# Fitting a nanobody to the strands and loops of a cupin

The surface covered by this nanobody is a patch of strands and loops, where hydrophobic side chains lie among histidines, an aspartate and exposed backbone. It belongs to a quercetin dioxygenase-like cupin family protein from Actinomycetes.

Target sequence: MSVVHAGDAEVHEMHGATFTSYVAPRTGSGELCAWRLDIKPDTTGVAHSVTREEVLYLLDGELRVTVEGVTHTVIKGDAVLVPAGATLRVDNLGPTTATAWVSTSVGLEGVLADGTRITPPWVS

Starting nanobody: EVQLVESGGGQVETGGSLRLSCQASGSTSSILELAWFRQRPGKEREFVATIYVAKGTTTYGSSVKGRFTISRDNAKSTVYLQMNSLKPEDTAVYYCYAAGWFSGSWGQGTQVTVSS

The two are predicted to dock like this:
Amino acid sequence: MSVVHAGDAEVHEMHGATFTSYVAPRTGSGELCAWRLDIKPDTTGVAHSVTREEVLYLLDGELRVTVEGVTHTVIKGDAVLVPAGATLRVDNLGPTTATAWVSTSVGLEGVLADGTRITPPWVS
Amino acid sequence: EVQLVESGGGQVETGGSLRLSCQASGSTSSILELAWFRQRPGKEREFVATIYVAKGTTTYGSSVKGRFTISRDNAKSTVYLQMNSLKPEDTAVYYCYAAGWFSGSWGQGTQVTVSS
Repeated sequence: MSVVHAGDAEVHEMHGATFTSYVAPRTGSGELCAWRLDIKPDTTGVAHSVTREEVLYLLDGELRVTVEGVTHTVIKGDAVLVPAGATLRVDNLGPTTATAWVSTSVGLEGVLADGTRITPPWVS
Repeated sequence: EVQLVESGGGQVETGGSLRLSCQASGSTSSILELAWFRQRPGKEREFVATIYVAKGTTTYGSSVKGRFTISRDNAKSTVYLQMNSLKPEDTAVYYCYAAGWFSGSWGQGTQVTVSS
């Protein structure tokens, strides 16, 4: 199916963050994943590594995005490239919900500090 | 969402022991690591210990290594902090922290007071 309507997107919640998965193998994609990310105010992120490149485009609000230990203030209209293997942390320390569109390739895994690999549910 | 409730805080004498518990509820299948932090009077919140759910790997802050042990009940979303050989400088509010892939949740904290 070429169009994924909002009612067909799969929602995954984590503390303070909501991942609305539109494009993934579940919806017929062979190469790309994409989701809307909504992050509530006062949400502290967790540093983690990803095995594929990610692109985050900020649609609304403000985020602190830390890539390989360097923290950036990201505002509406900014895009962030997270290189494959890089450590990423995303915080919303602002007063409003931040909304971003995020893309990566099929097959992305997360890597924890102890080397454990995990497939996030929003990329399946 | 994940909710965290700490228990087991209290007053104990120097050299004593205390065991903290943290019960996680809600969307607990999303938890990838559990941790304890503390905030000593006049200080910023600092890392104490963490345990990763998948492999059970643990890490400790330098000031507590060898004295504190973090553990988890595999059948429950419960994490423990066994605190031995307590010192007055261990007096703090202890916070449970549960982290998923992207973000985490804090508990409300439990007071530990170590008297001389």

All structures here are computed, and every gain, loss or tie is an estimate rather than a measurement. Each variant is built on, and compared with, the best so far: the working design. Numbering is sequential along each chain, not an antibody scheme, and residues belong to the nanobody unless marked as the target's.

## p.Tyr52His + p.Ser105Val

What do histidine in CDR2 and valine in CDR3 do? Predicted binding is essentially unchanged, so the starting design stays. His52 hydrogen-bonds to target Asp114, which tyrosine lay against, while Val105 gives up serine's hydrogen bond to target His15. The effects may cancel.

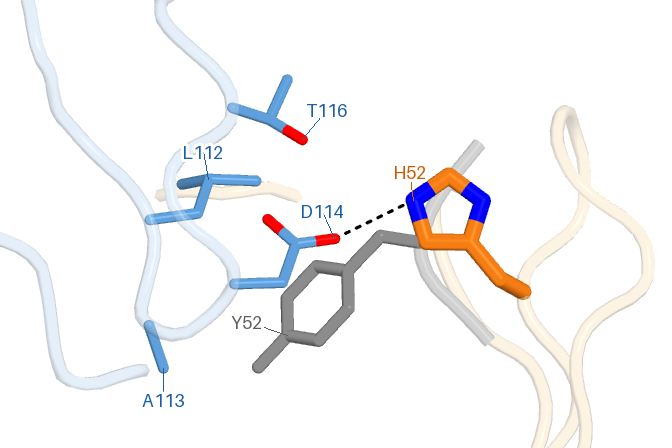
p.Tyr52His near target Leu112, Ala113 and Asp114, with the old side chain gray, the new one orange and target residues blue. Throughout, dashed lines are the polar contacts of just the one model drawn; the text counts only contacts that most of the models share.

## p.Ala98Gly

Does one methyl group in CDR3 matter? Removing it is predicted to boost binding, and this becomes the working design. Alanine had no steady target contact and glycine only grazes target His15, so contacts explain little. Extra backbone freedom may help the loop settle.

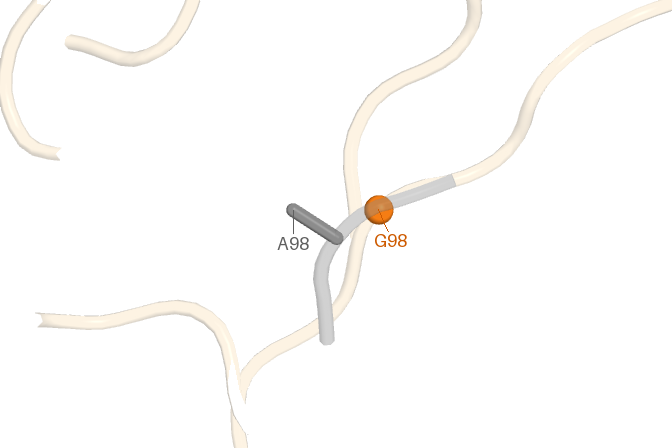
p.Ala98Gly, with no target residue close enough to draw.

## p.Tyr52Lys + p.Gly104Phe

How do lysine in CDR2 and phenylalanine in CDR3 fare? Predicted binding is sharply reduced, and the complex cannot be placed reliably. Tyr52 had rested against target Asp114, and Gly104 made a backbone hydrogen bond with target Thr44. A ring may not fit there, though either mutation could be responsible.

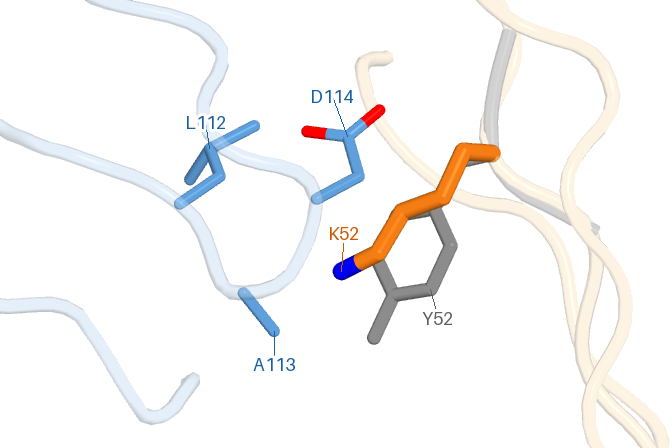
p.Tyr52Lys laid onto the earlier design's pose, near target Leu112, Ala113 and Asp114.

## p.Lys55Tyr + p.Gly98Gln

What about tyrosine in CDR2 with glutamine in CDR3? This variant is predicted to bind far worse, with no trustworthy pose. Lys55 had hydrogen-bonded to the backbone of target Asp114. Glutamine may crowd the loop at 98, but the two effects cannot be separated.

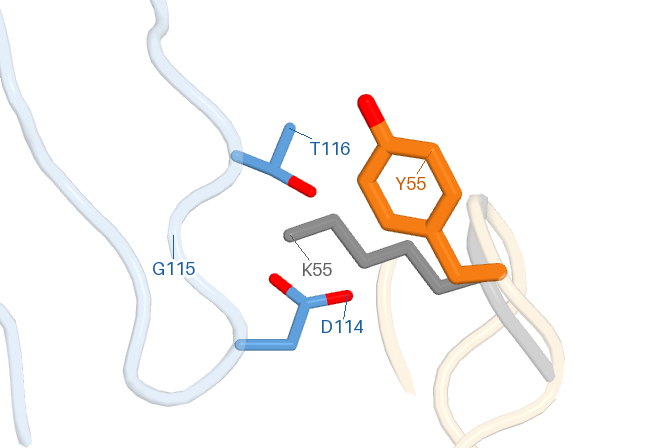
p.Lys55Tyr laid onto the earlier design's pose, near target Asp114, Gly115 and Thr116.

## p.Trp101Tyr + p.Ser103Phe

What happens when CDR3's aromatic pattern changes? The modelled interaction gets stronger, and both mutations are carried forward. Ser103 had hydrogen-bonded to the backbone of target Met14 and His15. Phe103 instead occupies the largely hydrophobic pocket of target Ala17, Phe19, Ile39 and Val90, previously held by Phe102.

Phe102 shifts to target His48, Gly110, Ile118, Pro120 and Trp122, formerly tryptophan's territory. Tyr101 keeps target Met14, Ile118, Pro120 and Trp122 and adds Pro121. Three rings now share the surface, which plausibly explains the pair's gain.

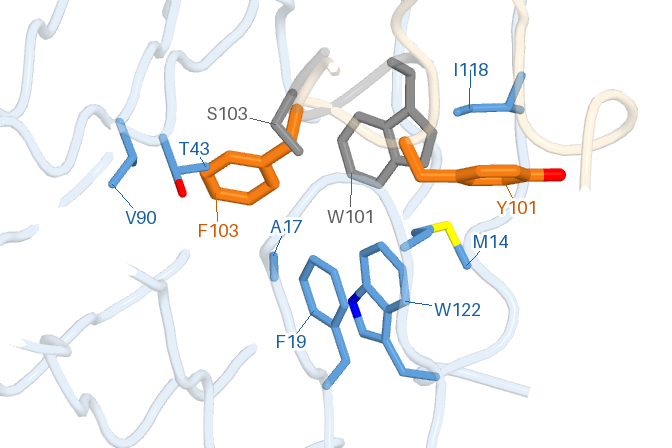
p.Trp101Tyr + p.Ser103Phe among target Met14, Phe19, Val90, Ile118 and Trp122.

## p.Phe102Leu

How does leucine compare as the middle residue of that trio? Predicted binding is reduced. It keeps the backbone hydrogen bond with target Val46 and gains target Phe19, but loses target Gly110, Ile118 and Pro120. The flat ring seems a better fit, and Phe102 stays.

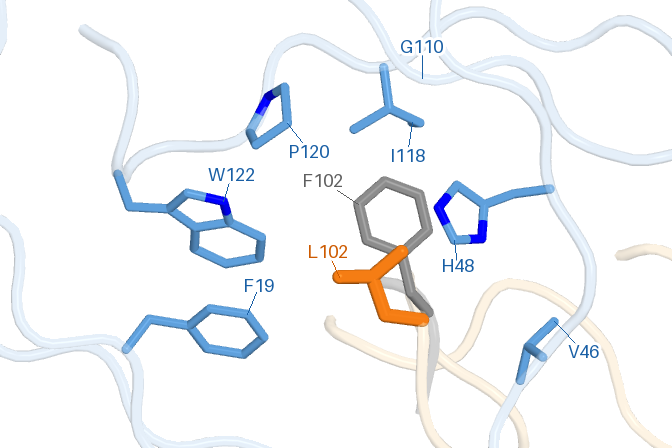
p.Phe102Leu near target Phe19, His48, Ile118, Pro120 and Trp122.

## p.Tyr97Ser + p.Phe102Trp

What if one CDR3 residue shrinks and another grows? The pair is predicted to diminish binding. Ser97 loses tyrosine's hydrogen bond to target Thr44 and its contact with target Val46. Trp102 reaches target Phe19, Leu37, Leu88 and Val90 but, like leucine, leaves target Ile118 and Pro120. Either loss could matter.

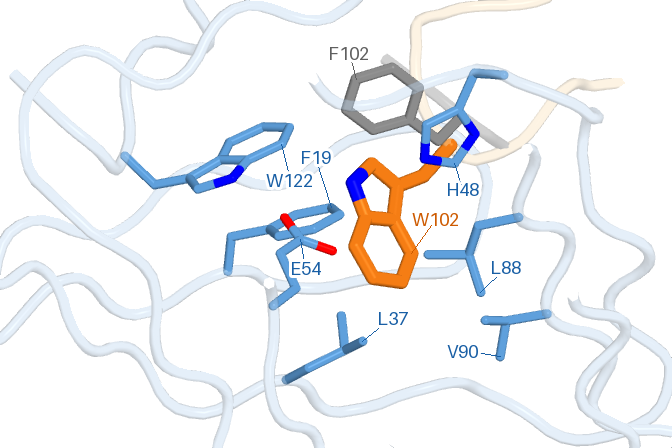
p.Phe102Trp near target Phe19, Leu37, Leu88 and Val90.

## p.Thr57Ser + p.Tyr97Phe

What comes of trimming a methyl in CDR2 and a hydroxyl in CDR3? Predicted binding is greatly improved, making this the working design. Ser57 keeps threonine's hydrogen bond to target Asp114. Phe97 lies against target Thr44 and Val46, without tyrosine's bond to the Thr44 backbone, and Ser30 in CDR1 nestles against target His15. These modest changes do not explain so large a gain.

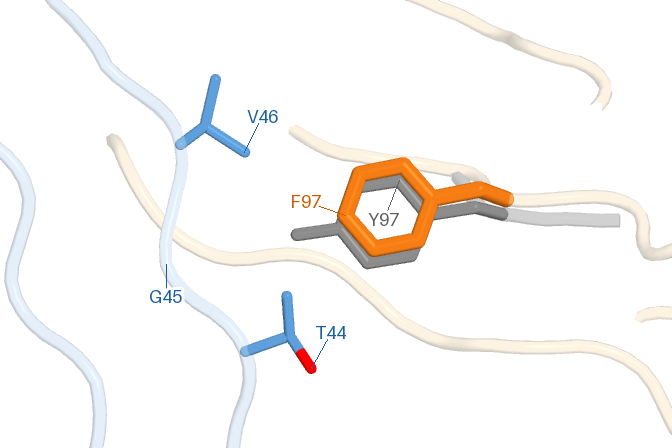
p.Tyr97Phe beside target Thr44, Gly45 and Val46.

## p.Ser57Asp + p.Ser105Gly

What follows from replacing two serines? The modelled interaction gets much weaker. Asp57 trades a hydrogen bond to target Asp114 for a likely repulsion between negative charges. Gly105 loses the hydrogen bond to target His15, and Ser30 lets go of that histidine too.

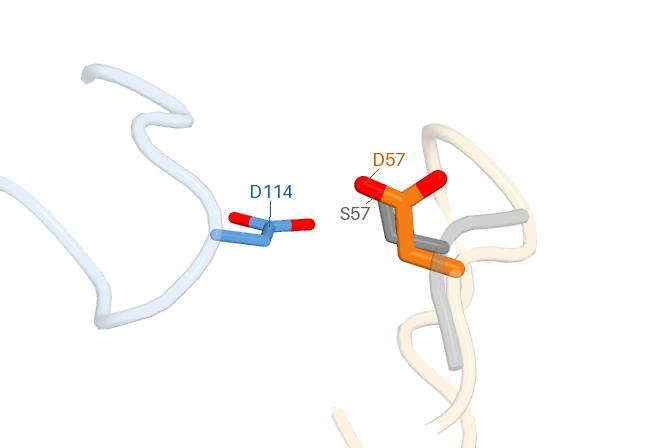
p.Ser57Asp beside target Asp114.

## p.Gly100Pro

How does CDR3 respond to proline? The variant is predicted to bind much worse. Gly100's backbone hydrogen bond to target His15 disappears, along with Ser30's contacts there. Proline has no amide hydrogen and restricts the backbone, and either feature could be the cause.

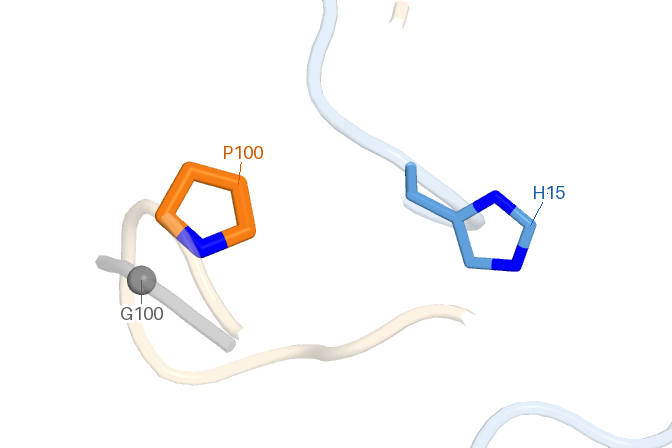
p.Gly100Pro near target His15.

## p.Gly104Thr

What does threonine do at 104? It is predicted to diminish binding severely, leaving the pose uncertain. With no accompanying mutation, this isolates the position. Glycine's backbone pairing with target Thr44 probably needs close approach or a conformation that larger residues resist.

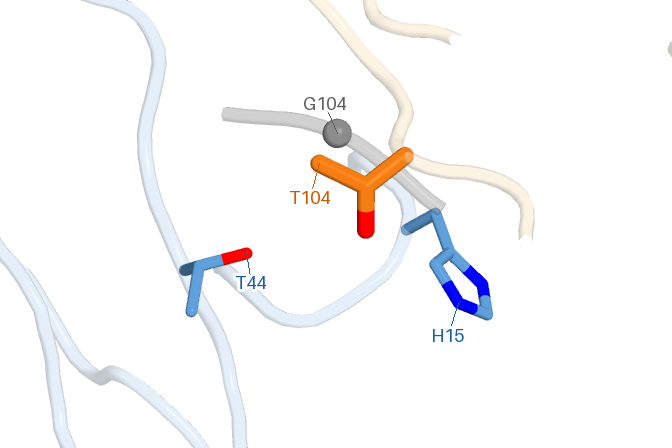
p.Gly104Thr near target His15 and Thr44.

## p.Ser30Tyr + p.Gly104Val

And tyrosine in CDR1 with valine at 104? Predicted binding falls steeply, and no dependable arrangement emerges. The pair replaces both Ser30, which hydrogen-bonded to target His15, and the glycine bonded to target Thr44. Valine is branched like threonine and could account for the drop, so Tyr30 cannot be judged.

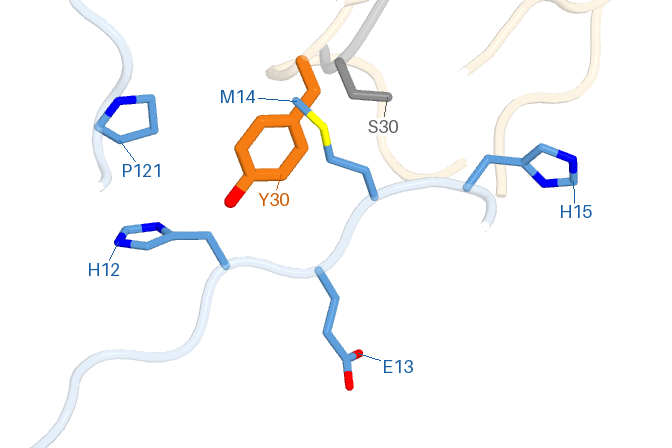
p.Ser30Tyr near target Glu13, Met14, His15 and Pro121.

## p.Tyr52Trp + p.Phe103Trp

How do two tryptophans perform? The modelled interaction gets far weaker. Trp52 adds target Ala113, while Trp103 keeps phenylalanine's neighbours, adds target Leu37 and hydrogen-bonds to the backbone of target Val90. Ser30 and Ser57 lose some packing, hinting at a shifted fit, but contacts hardly explain the drop.

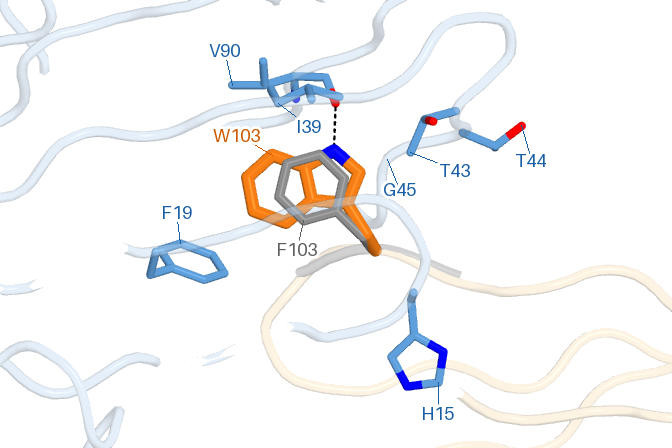
p.Phe103Trp among target Phe19, Ile39, Thr43 and Val90.

## p.Tyr52Phe + p.Phe103Ala

What about smaller residues at the same positions? Predicted binding is about level, and the working design stands. Phe52 swaps target Leu112 for Ala113. Ala103 vacates the pocket, only brushing target His15 and Thr43 to Val46. New contacts may compensate, including Ala99 against target Val46 and a Tyr101 backbone bond to target His48. In this pairing, the ring at 103 appears dispensable.

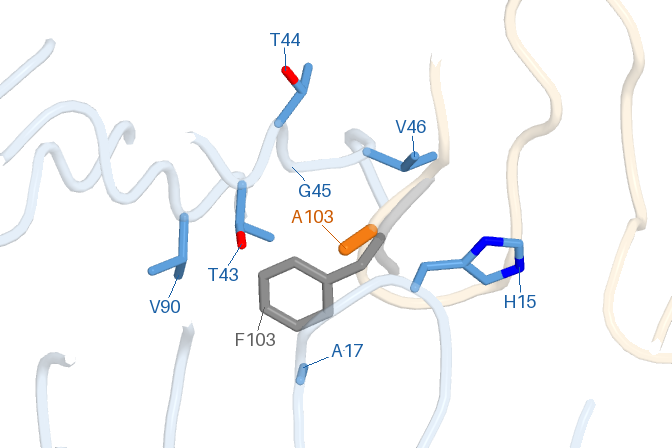
p.Phe103Ala near target Ala17, Thr43, Gly45 and Val90.

## p.Phe102Arg + p.Phe103Gly

How do arginine and glycine compare with the two phenylalanines? This variant is predicted to bind far worse and has no convincing pose. Both rings' hydrophobic contacts are forfeited, and arginine brings charge to a site beside target Ile118 and Trp122 that seems better suited to a nonpolar residue.

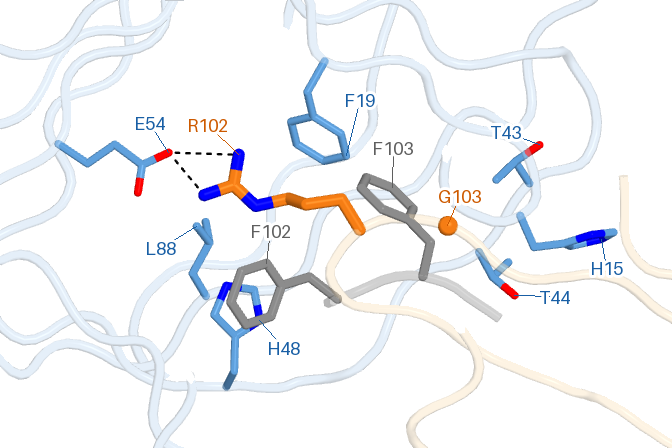
p.Phe102Arg + p.Phe103Gly near target Phe19, Thr44, His48 and Glu54.

## p.Tyr52Asp + p.Gly98Ala

What does aspartate in CDR2 do alongside a restored Ala98? Predicted binding is greatly reduced. Tyrosine lay against target Leu112 and Asp114, whereas Asp52 puts like charge near that aspartate, as Glu33 now does too. Lys55 and Ser57 lose their bonds to it. Repulsion probably contributes, and Ala98 undoes an earlier gain.

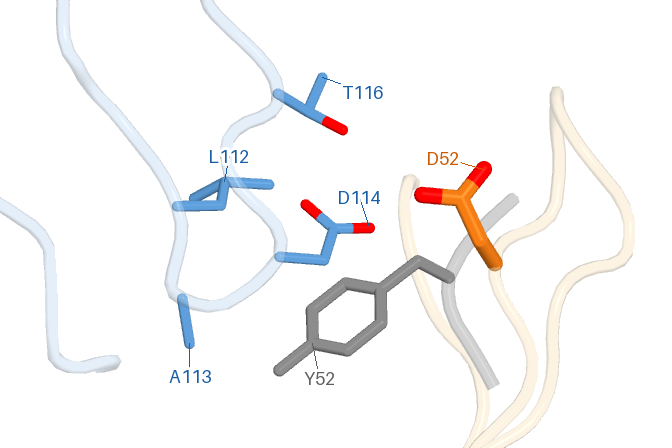
p.Tyr52Asp near target Leu112, Ala113 and Asp114.

## p.Phe102Leu + p.Gly104Ala

What happens when Leu102 is paired with Ala104? The modelled interaction gets much weaker, a larger drop than leucine alone gave in an earlier working design. Leucine again loses target Ile118 and Pro120. Ala104 keeps the backbone bond with target Thr44, yet the comparison suggests that even a methyl is costly.

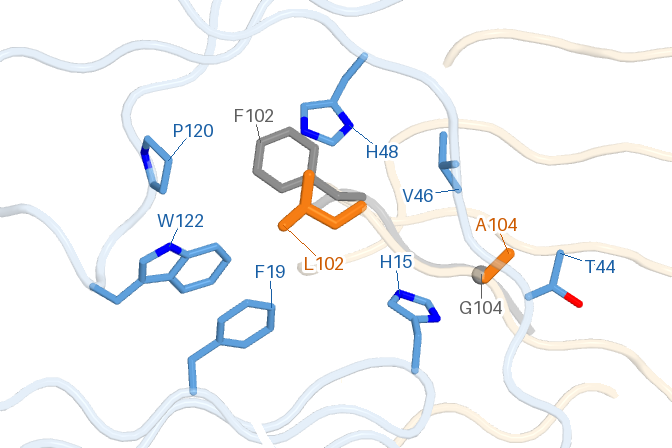
p.Phe102Leu + p.Gly104Ala near target Phe19, Thr44, His48 and Trp122.

## p.Ile31Gln + p.Lys55Ser

How do glutamine in CDR1 and serine in CDR2 fare? They are predicted to diminish binding greatly. Gln31, like isoleucine, only skims target His15, but neighbouring Ser30 loses its hold there. Ser55 hydrogen-bonds to target Asp114 in place of lysine's bond to its backbone, removing a nearby positive charge. Either mutation may be responsible.

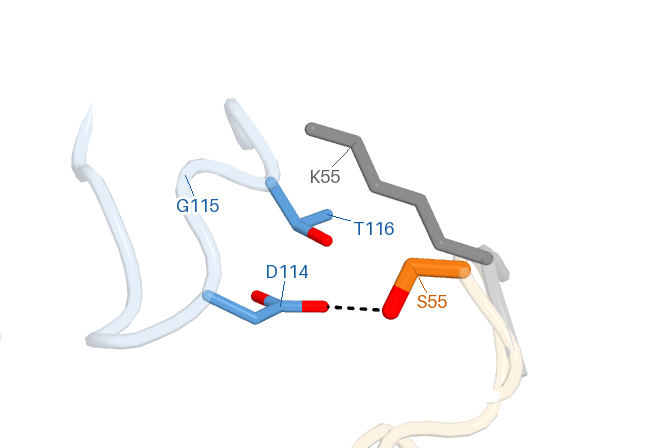
p.Lys55Ser near target Asp114, Gly115 and Thr116.

## What this target wants

The best design carries p.Thr57Ser + p.Tyr97Phe + p.Ala98Gly + p.Trp101Tyr + p.Ser103Phe. It is predicted to bind far better than the start, with a confidently modelled interface.

Final nanobody: EVQLVESGGGQVETGGSLRLSCQASGSTSSILELAWFRQRPGKEREFVATIYVAKGSTTYGSSVKGRFTISRDNAKSTVYLQMNSLKPEDTAVYYCFGAGYFFGSWGQGTQVTVSS

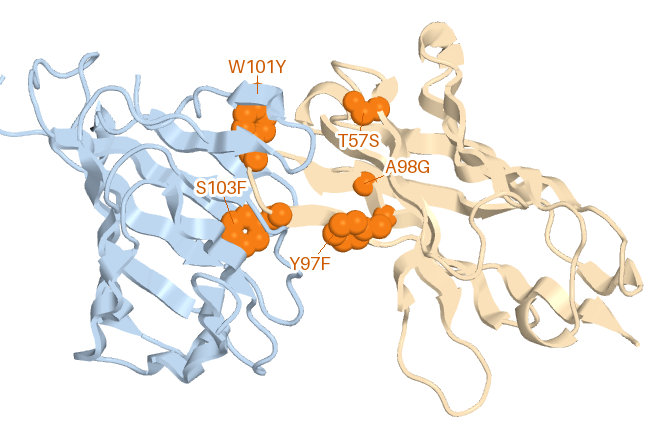
The whole final complex, with the target pale blue, the nanobody pale orange and side chains that differ from the start as orange spheres.

The predictions favor an aromatic CDR3: Tyr101 and Phe102 against target Ile118, Pro120 and Trp122, and Phe97 against target Thr44 and Val46. Phe103 fills the pocket at target Phe19, Ile39 and Val90, though alanine is tolerated alongside Phe52. Around these rings they favor glycine at 98, 100 and especially 104, whose backbone pairs with target Thr44.

At the edges, they favor small hydrogen-bonding residues at target His15, notably Ser30, and a moderate ring at 52 with Lys55 and Ser57 around target Asp114. They argue against acidic residues near that aspartate, proline at 100, any side chain tried at 104, leucine at 102, and the combinations that enlarge 102 or 103 to tryptophan.